User: A tryptophan sits on a helix of this target, a DUF2383 domain-containing protein from Clostridia, beside a methionine-rich surface. How does a 64-residue minibinder meet it?
Target sequence: MEEKNLKILKEIHKGTVMGMNSISFVAEKLDDNELKDNLSFQYTQYGQVMDRVNKLYENYGEIPEEKNIMNKVMGWTGVQMNTINDKSPSKIAEIMIEGTTMGIIEGRKLINHEADQASKDVRDLLNNFVTFQENNVEQLKKFL
Starting binder: MLSEELEEELEELLEEFEEEMEENPDPSIYFKFVMKLYFAADDEDDFEEMFERFKEFVKELESR

Modelled complex:
């Protein structure tokens, strides 16, 4: 169904936006080069997903309109988090693992309950999106 | 503006946030719950409303 394709693409786009903004946010607080390189690789993966999402939107309908709300959200959150005493790679990895796991859970719910009614190209992107996030969690565990 | 479903989910998230801050006050909890709000929202208009209510809730808790 075209509507199922759009729903799944919207959720992938949503998770990708959060992932890229989260990486940018934590990378500015981090001095560890190994974790920065890991996060930079993840950012590239999310960028590739964003490109695929945008191309698939051309096939099925509207390209999502993005607002600048995320800048305000990350700014406010950063002020609250400036009271964090522990800015170690271990703490940053923990934060990223928690956030990435939320995206994995939402993606798995889509795979289990919605993807059967979507086109193959959208299902393939969804599976790839969830799988690379799962792999990223495994890599992040090495920094705990 | 929020649906009844989203309204209930927001109230549950605010309660969960308060409980986590009471048990183990960790500033990273703010980021965790911002992400929870983002994934719960249906679109960015809903997210913006939920986020503003979250900020007001935080301000209210800090005034106690």
């Amino acid at each position: 169904m075209e509507e199922k394709n759009l729903k799944i693409l919207k959720e992938i786009h949503k998770g990708t936006v959060m992932g890229m903004n989260s990486i940018s946010f934590v990378a500015e607080k981090l001095d560890d080069n190994e974790l920065k390189d890991n996060l930079s690789f993840q950012y590239t993966q999310y960028g590739q997903v964003m490109d695929r999402v945008n191309k698939l939107y051309e096939n099925y309908g509207e390209i999502p309109e993005e607002k600048n709300i995320m800048n305000k959200v990350m700014g406010w959150t950063g002020v609250q988090m400036n009271t964090i005493n522990d800015k170690s790679p271990s703490k940053i990895a923990e934060i990223m693992i928690e956030g990435t796991t939320m995206g994995i859970i939402e993606g798995r719910k889509l795979i289990n309950h919605e993807a059967d009614q979507a086109s193959k190209d959208v299902r393939d992107l969804l599976n790839n999106f969830v799988t690379f996030q799962e792999n990223n969690v495994e890599q992040l565990k090495k920094f705990l | 503006m929020l649906s009844e479903e989203l309204e209930e989910e927001l109230e549950e998230l605010l309660e969960e946030f308060e409980e986590e801050m009471e048990e183990n006050p960790d500033p990273s909890i703010y980021f965790k719950f911002v992400m929870k709000l983002y994934f719960a929202a249906d679109d960015e208009d809903d997210f913006e409303e939920m986020f503003e209510r979250f900020k007001e809730f935080v301000k209210e808790l800090e005034s106690r």

Expert: The binder's second and third helices flank that tryptophan, Trp76, and the second also lies across target Met18 and Met102. All structures and outcomes here are model predictions, so experiments might show something different. Each trial makes swaps in the binder and is compared with the working design, the best so far.

User: Does p.Pro27Ser+p.Glu48Gln+p.Lys55Tyr bind more tightly than the start?

Expert: No, predicted binding is essentially unchanged. Ser27 trades proline's contact with target Thr83 for Met81 and hydrogen-bonds to the Ile84 backbone. Gln48 still meets target Ile69, and Tyr55 still meets Trp76. The starting binder remains the working design.

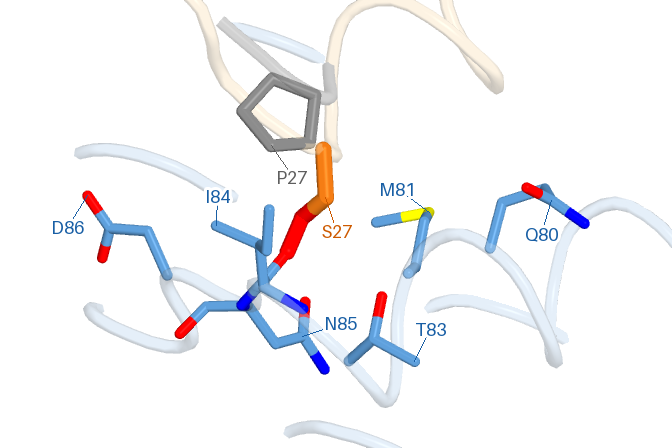
The p.Pro27Ser swap near target Met81, Thr83 and Ile84, with the old side chain gray, the new one orange and target residues blue. Throughout, dashed lines are the polar contacts of just the one model drawn; the text goes by what most predictions agree on, which may be fewer bonds.

User: Is p.Glu48Lys favourable or unfavourable?

Expert: Neither; it looks neutral in the prediction and is not kept. Lysine rests against target Ile69 as glutamate does, which suggests that this contact uses the side chain's carbon stem, whatever the charge.

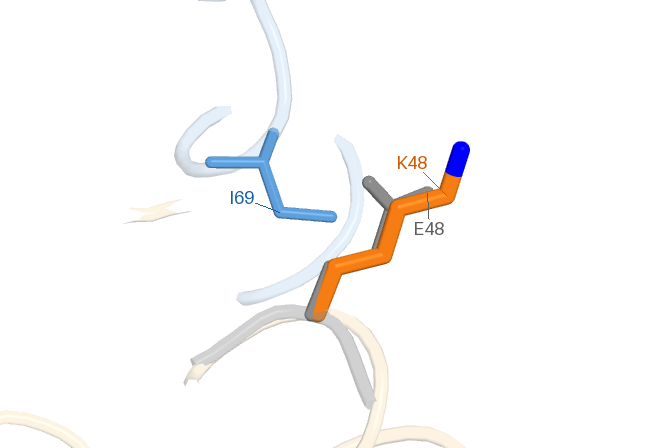
The p.Glu48Lys swap beside target Ile69.

User: How would you classify p.Pro27Ala: enhancing, neutral or detrimental?

Expert: Strongly detrimental, as modelled. Proline, at the start of the second helix, touches target Thr83 and Ile84, whereas the alanine variant has no reliable placement. Serine is tolerated here alongside other swaps, so losing the proline ring is an incomplete explanation.

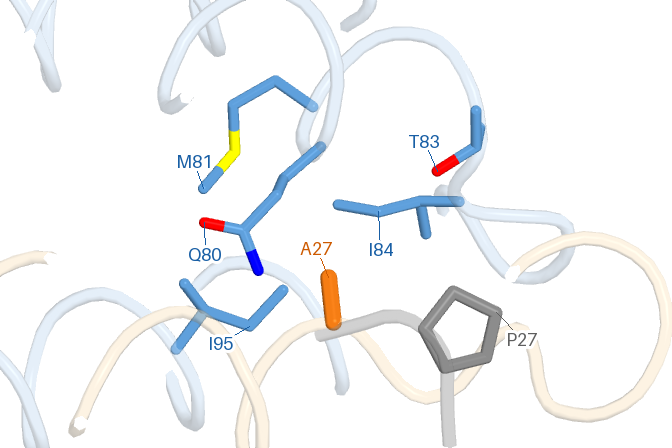
The p.Pro27Ala swap near target Thr83 and Ile84.

User: True or false: p.Tyr30Met+p.Lys55Met costs some binding.

Expert: False; predicted binding is retained, without a gain worth keeping. Met30 covers target Trp76 and Gln80 as tyrosine does, and Met55 takes over lysine's contact with Trp76. Flexible nonpolar chains seem adequate here.

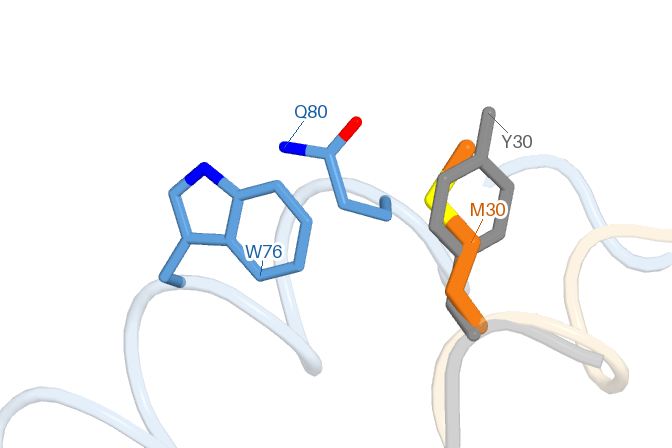
The p.Tyr30Met swap beside target Trp76 and Gln80.

User: Is p.Phe31Arg+p.Phe39His worse than the working design?

Expert: Yes, it is predicted to be worse, and its position on the target becomes uncertain. Binder Phe31 normally nestles among target Ser22, Phe25, Met74, Thr77, Met81 and Ile95, while Phe39 covers Gly15, Met18, Met102 and Gly103. Burying arginine's charge in that greasy pocket is plausibly costly, though histidine may contribute.

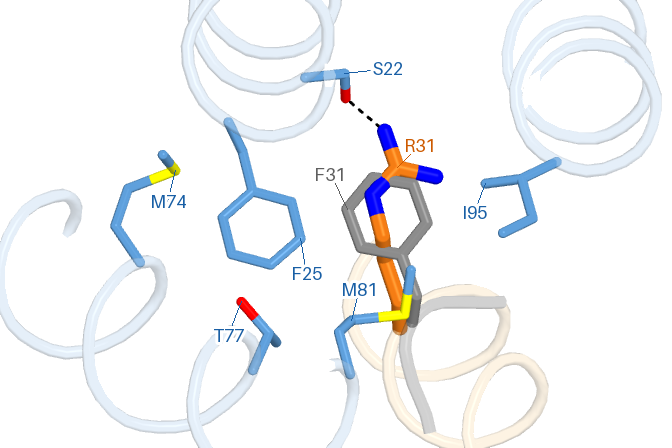
The p.Phe31Arg swap among target Phe25, Met74, Met81 and Ile95.

User: Does p.Glu62Asp tighten binding?

Expert: No, computed binding stays about level. Glu62, late in the third helix, only grazes target Gln80, and the shorter aspartate makes no lasting contact. There seems little to lose.

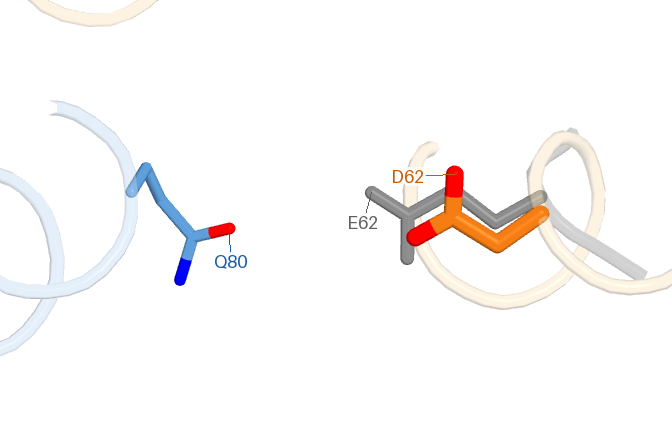
The p.Glu62Asp swap near target Gln80.

User: Does p.Phe39Val help or hurt?

Expert: Neither, by prediction. Valine gives up target Gly15, Met102 and Gly103, but keeps Met18 and touches Glu106. Its backbone still hydrogen-bonds to target Lys14, so the ring appears dispensable. The working design is still the starting one.

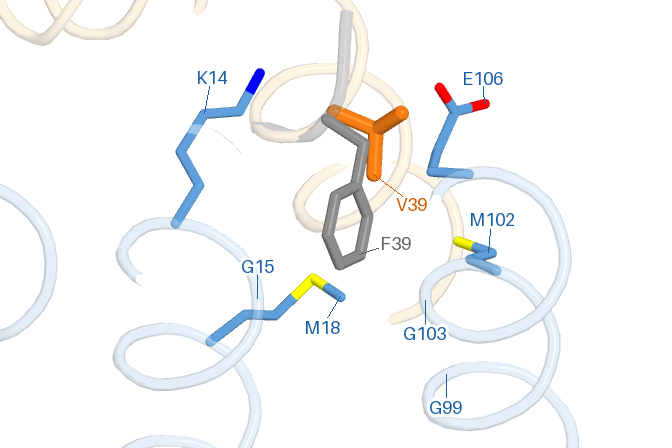
The p.Phe39Val swap near target Lys14, Met18, Met102 and Glu106.

User: What class does p.Asp43Ser fall into?

Expert: Neutral, as predicted. Asp43, in the loop between the second and third helices, just brushes target Lys10, and serine has no steady partner. The acid apparently contributes little, and the swap is set aside.

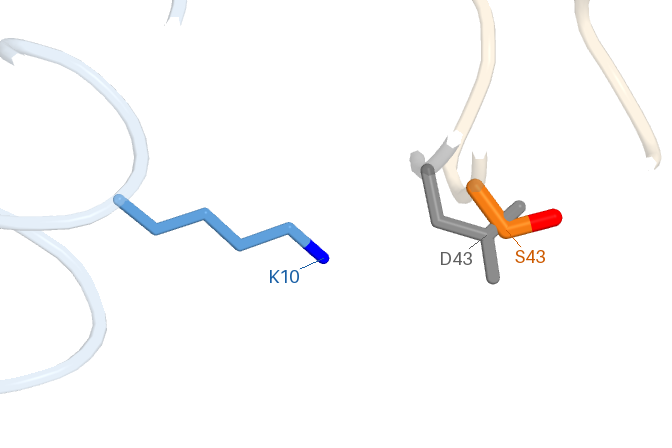
The p.Asp43Ser swap near target Lys10.

User: True or false: p.Phe31Gln+p.Lys36Asp+p.Phe39Val loses binding.

Expert: True, the predicted loss is large, and no dependable bound arrangement emerges. Val39 is tolerated alone, so suspicion falls on the other swaps or the combination. Glutamine puts a polar group where Phe31 fills the target's nonpolar pocket, and aspartate lacks the long stem that Lys36 lays on target Met102.

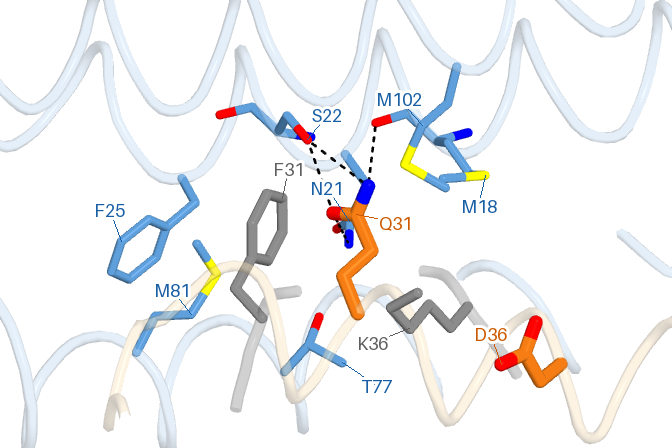
The p.Phe31Gln+p.Lys36Asp swaps near target Phe25, Met81 and Met102.

User: Is p.Glu44Leu a worse binder?

Expert: No, it is predicted to be better and becomes the working design. At the start of the third helix, glutamate touches target Lys67, whereas leucine lies against Glu66. Removing an acid near target Glu65 and Glu66 may help. Target Lys72 also gains a salt bridge with binder Glu48 and contact with Phe51, although binder Asp42 loses its backbone bond to target Lys10.

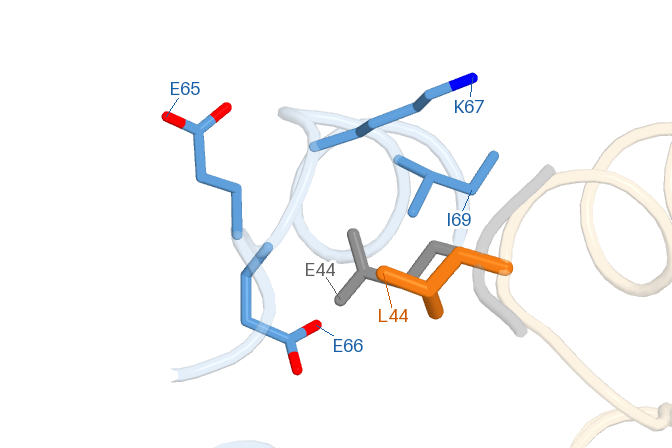
The p.Glu44Leu swap beside target Glu65, Glu66 and Lys67.

User: Does p.Pro27Tyr+p.Phe51Tyr+p.Glu52Asp bind more tightly than that?

Expert: No, predicted binding is weaker. Tyr27 keeps proline's contacts with target Thr83 and Ile84. Tyr51 holds target Val73 and Trp76 but loses Lys72, and the shorter Asp52 hardly reaches that lysine, with which Glu52 forms a salt bridge. Loosening around Lys72 is a possible cause, but no swap is isolated.

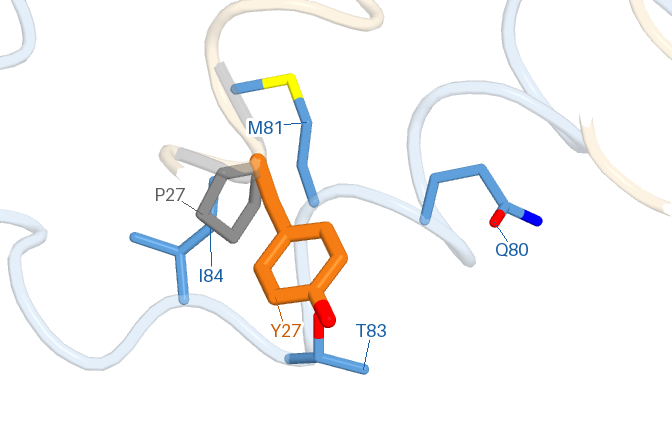
The p.Pro27Tyr swap near target Thr83 and Ile84.

User: Is p.Val34Glu+p.Phe54Tyr favourable?

Expert: It is predicted to be unfavourable. Val34 lightly touches target Val73, Trp76 and Thr77; glutamate presses on Val73 and hydrogen-bonds to Thr77. Tyr54 keeps phenylalanine's contact with Trp76. Binder Glu48, Phe51 and Glu52 all lose target Lys72. One new hydrogen bond may not repay placing a charge in such nonpolar surroundings, though either swap could be responsible.

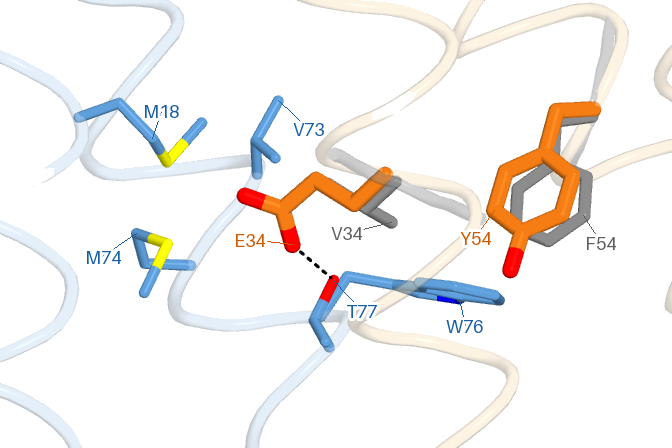
The p.Val34Glu+p.Phe54Tyr swaps near target Val73, Trp76 and Thr77.

User: How does p.Tyr38Glu classify?

Expert: Detrimental, in the prediction. Glutamate still touches target Lys14 and Met18, but loses tyrosine's contact with Met70 and its side-chain hydrogen bond to the Lys14 backbone. Binder Phe39 also loses its backbone bond to Lys14. Tyrosine probably suits this spot because it both covers methionines and donates a hydrogen bond.

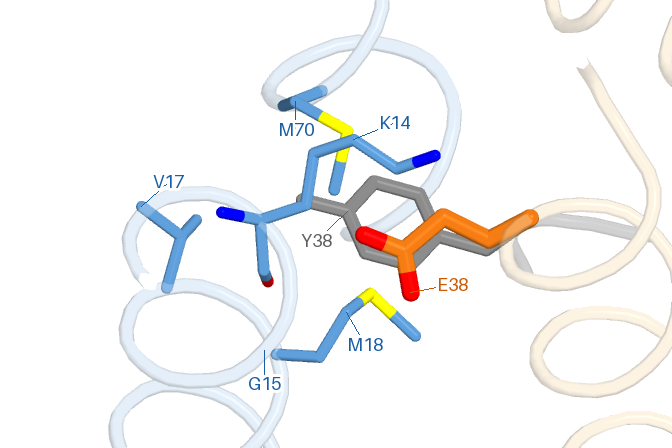
The p.Tyr38Glu swap near target Lys14, Met18 and Met70.

User: True or false: p.Met35Val+p.Lys55Val gives up some binding.

Expert: False; it gains predicted binding, and both swaps join Leu44 in the working design. Val35 keeps methionine's contacts with target Met18 and Met102 but leaves Gly99, while Val55 replaces lysine against Trp76. Binder Asp42 and Leu44 gain backbone bonds to target Lys10 and Glu65, respectively, though Glu48 and Phe51 lose Lys72 and Asp43 nears the like-charged Glu65. Compact side chains may let the helices settle better, but neither valine can be credited alone.

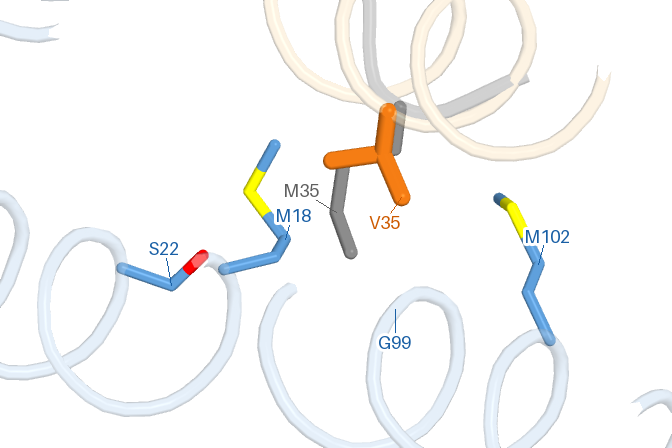
The p.Met35Val swap near target Met18, Gly99 and Met102.

User: Is p.Leu44Gln worse than this working design?

Expert: Yes, it is computed to be worse. Leucine lies along target Glu65, Glu66 and Lys67. Glutamine hydrogen-bonds to the backbones of Glu65 and Lys67 but loses Glu66. Since leucine outperforms both glutamate and glutamine, nonpolar contact with this loop probably matters beyond simply removing a charge.

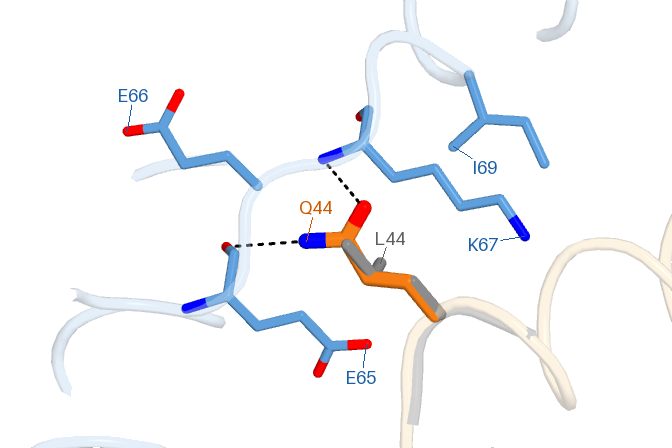
The p.Leu44Gln swap beside target Glu65, Glu66 and Lys67.

User: Does p.Lys32Arg give tighter binding?

Expert: No, the prediction is essentially unchanged, so lysine stays. Lys32, on the second helix, skims target Glu98 and Met102; arginine rests against both and forms a salt bridge with Glu98. Such pairs compete with water, which may explain the lack of benefit.

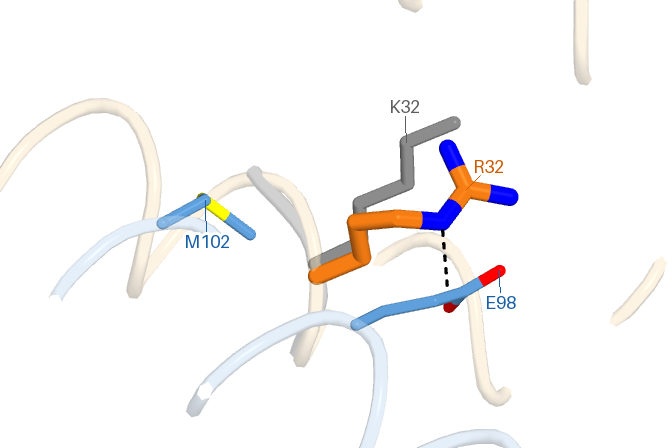
The p.Lys32Arg swap beside target Glu98 and Met102.

User: Is p.Phe51Asp good or bad for binding?

Expert: It is predicted to be very unfavourable. Phe51, on the third helix, covers target Val73 and Trp76, while aspartate reaches only Val73. Binder Leu44 also loses its hold on target Glu65. A short, charged side chain is probably a poor substitute for a ring against this nonpolar patch.

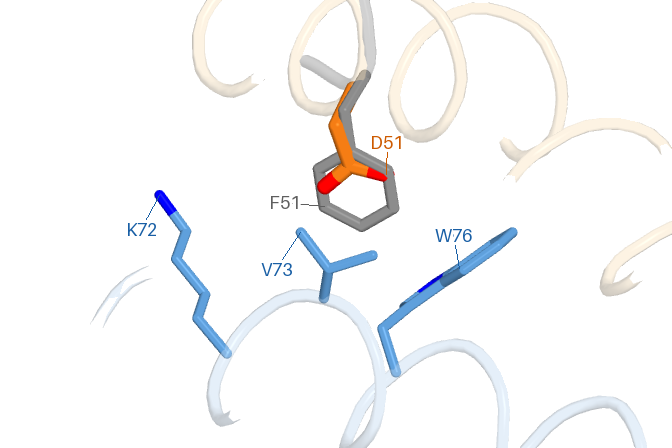
The p.Phe51Asp swap near target Val73 and Trp76.

User: How would you class p.Phe31Ser+p.Val35Tyr?

Expert: Strongly detrimental, as modelled. Of the target pocket around Phe31, serine touches only Met81. Tyr35 keeps valine's contacts with target Met18 and Met102 and adds Gly99, but binder Lys36 loses Met102 and Tyr38 loses its side-chain bond to the Lys14 backbone. The emptied pocket is a likely cause, and tyrosine's bulk may add to it.

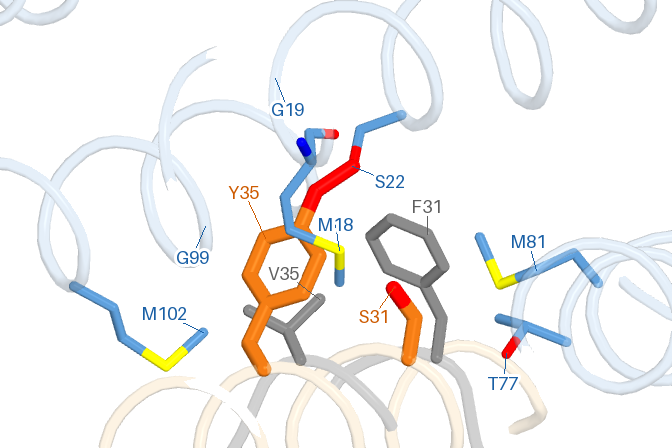
The p.Phe31Ser+p.Val35Tyr swaps near target Met18, Met81 and Met102.

User: True or false: p.Lys32Arg+p.Phe39Tyr+p.Glu62Gln costs binding.

Expert: False; predicted binding improves, and all three swaps are kept. Arg32 again bridges to target Glu98. Tyr39 keeps target Gly15, Met102, Gly103 and the backbone bond to Lys14, exchanging Met18 for Glu106. Gln62 turns a glancing contact with target Gln80 into a hydrogen bond. Arg32 is neutral alone, so the gain presumably involves Tyr39, Gln62 or the combination.

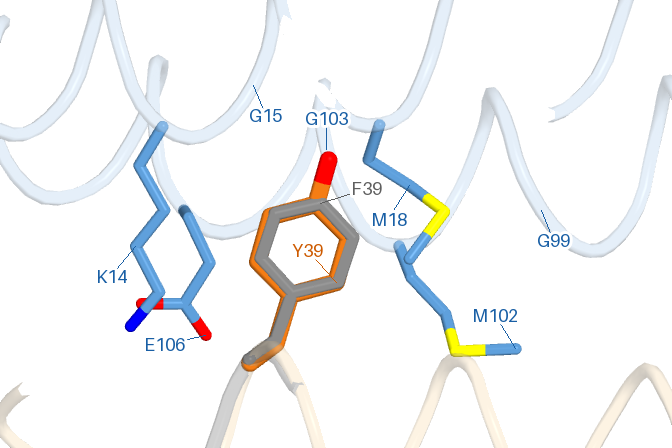
The p.Phe39Tyr swap near target Gly15, Met102, Gly103 and Glu106.

User: Which design is best overall?

Expert: The one carrying p.Lys32Arg+p.Met35Val+p.Phe39Tyr+p.Glu44Leu+p.Lys55Val+p.Glu62Gln. It is predicted to bind far better than the start, with a confidently modelled interface.
Final binder: MLSEELEEELEELLEEFEEEMEENPDPSIYFRFVVKLYYAADDLDDFEEMFERFVEFVKELQSR

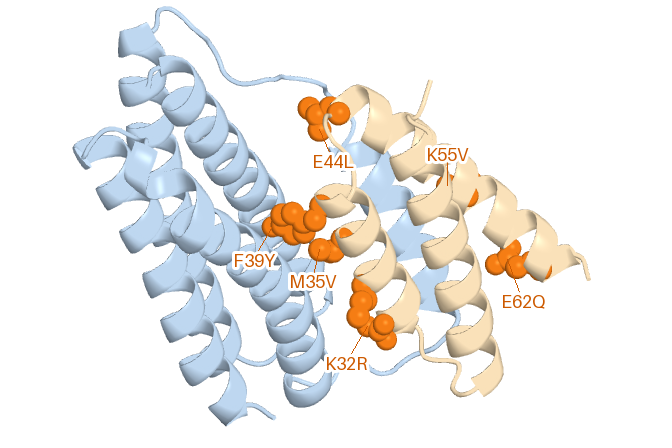
The final complex, with the target pale blue, the binder pale orange and side chains that differ from the start as orange spheres.

User: What does this target want from a binder?

Expert: The predictions favor a nonpolar core with polar contacts around it. Binder Phe51 covers target Val73 and Trp76, with Tyr30, Phe54, Val55 and Val58 also surrounding the tryptophan. Binder Phe31 fills the pocket by target Phe25 and Met81; every variant replacing it fares worse, although each carries other swaps. Binder Tyr38 supplies a ring and a hydrogen bond at target Lys14, and Leu44 gives nonpolar contact with the target's Glu65 to Lys67 loop.

The best design also has compact Val35 against target Met18 and Met102, plus Arg32, Tyr39 and Gln62, though none shows a benefit in isolation. Binder positions 39, 43, 48 and 62 tolerate the single swaps tried.

The predictions argue against acids at binder positions 38 and 51, glutamate or glutamine at 44, alanine at 27 and, less directly, polar side chains at 31 or a charge at 34. They favor keeping nonpolar surfaces covered, since an added hydrogen bond or salt bridge does not by itself ensure a gain.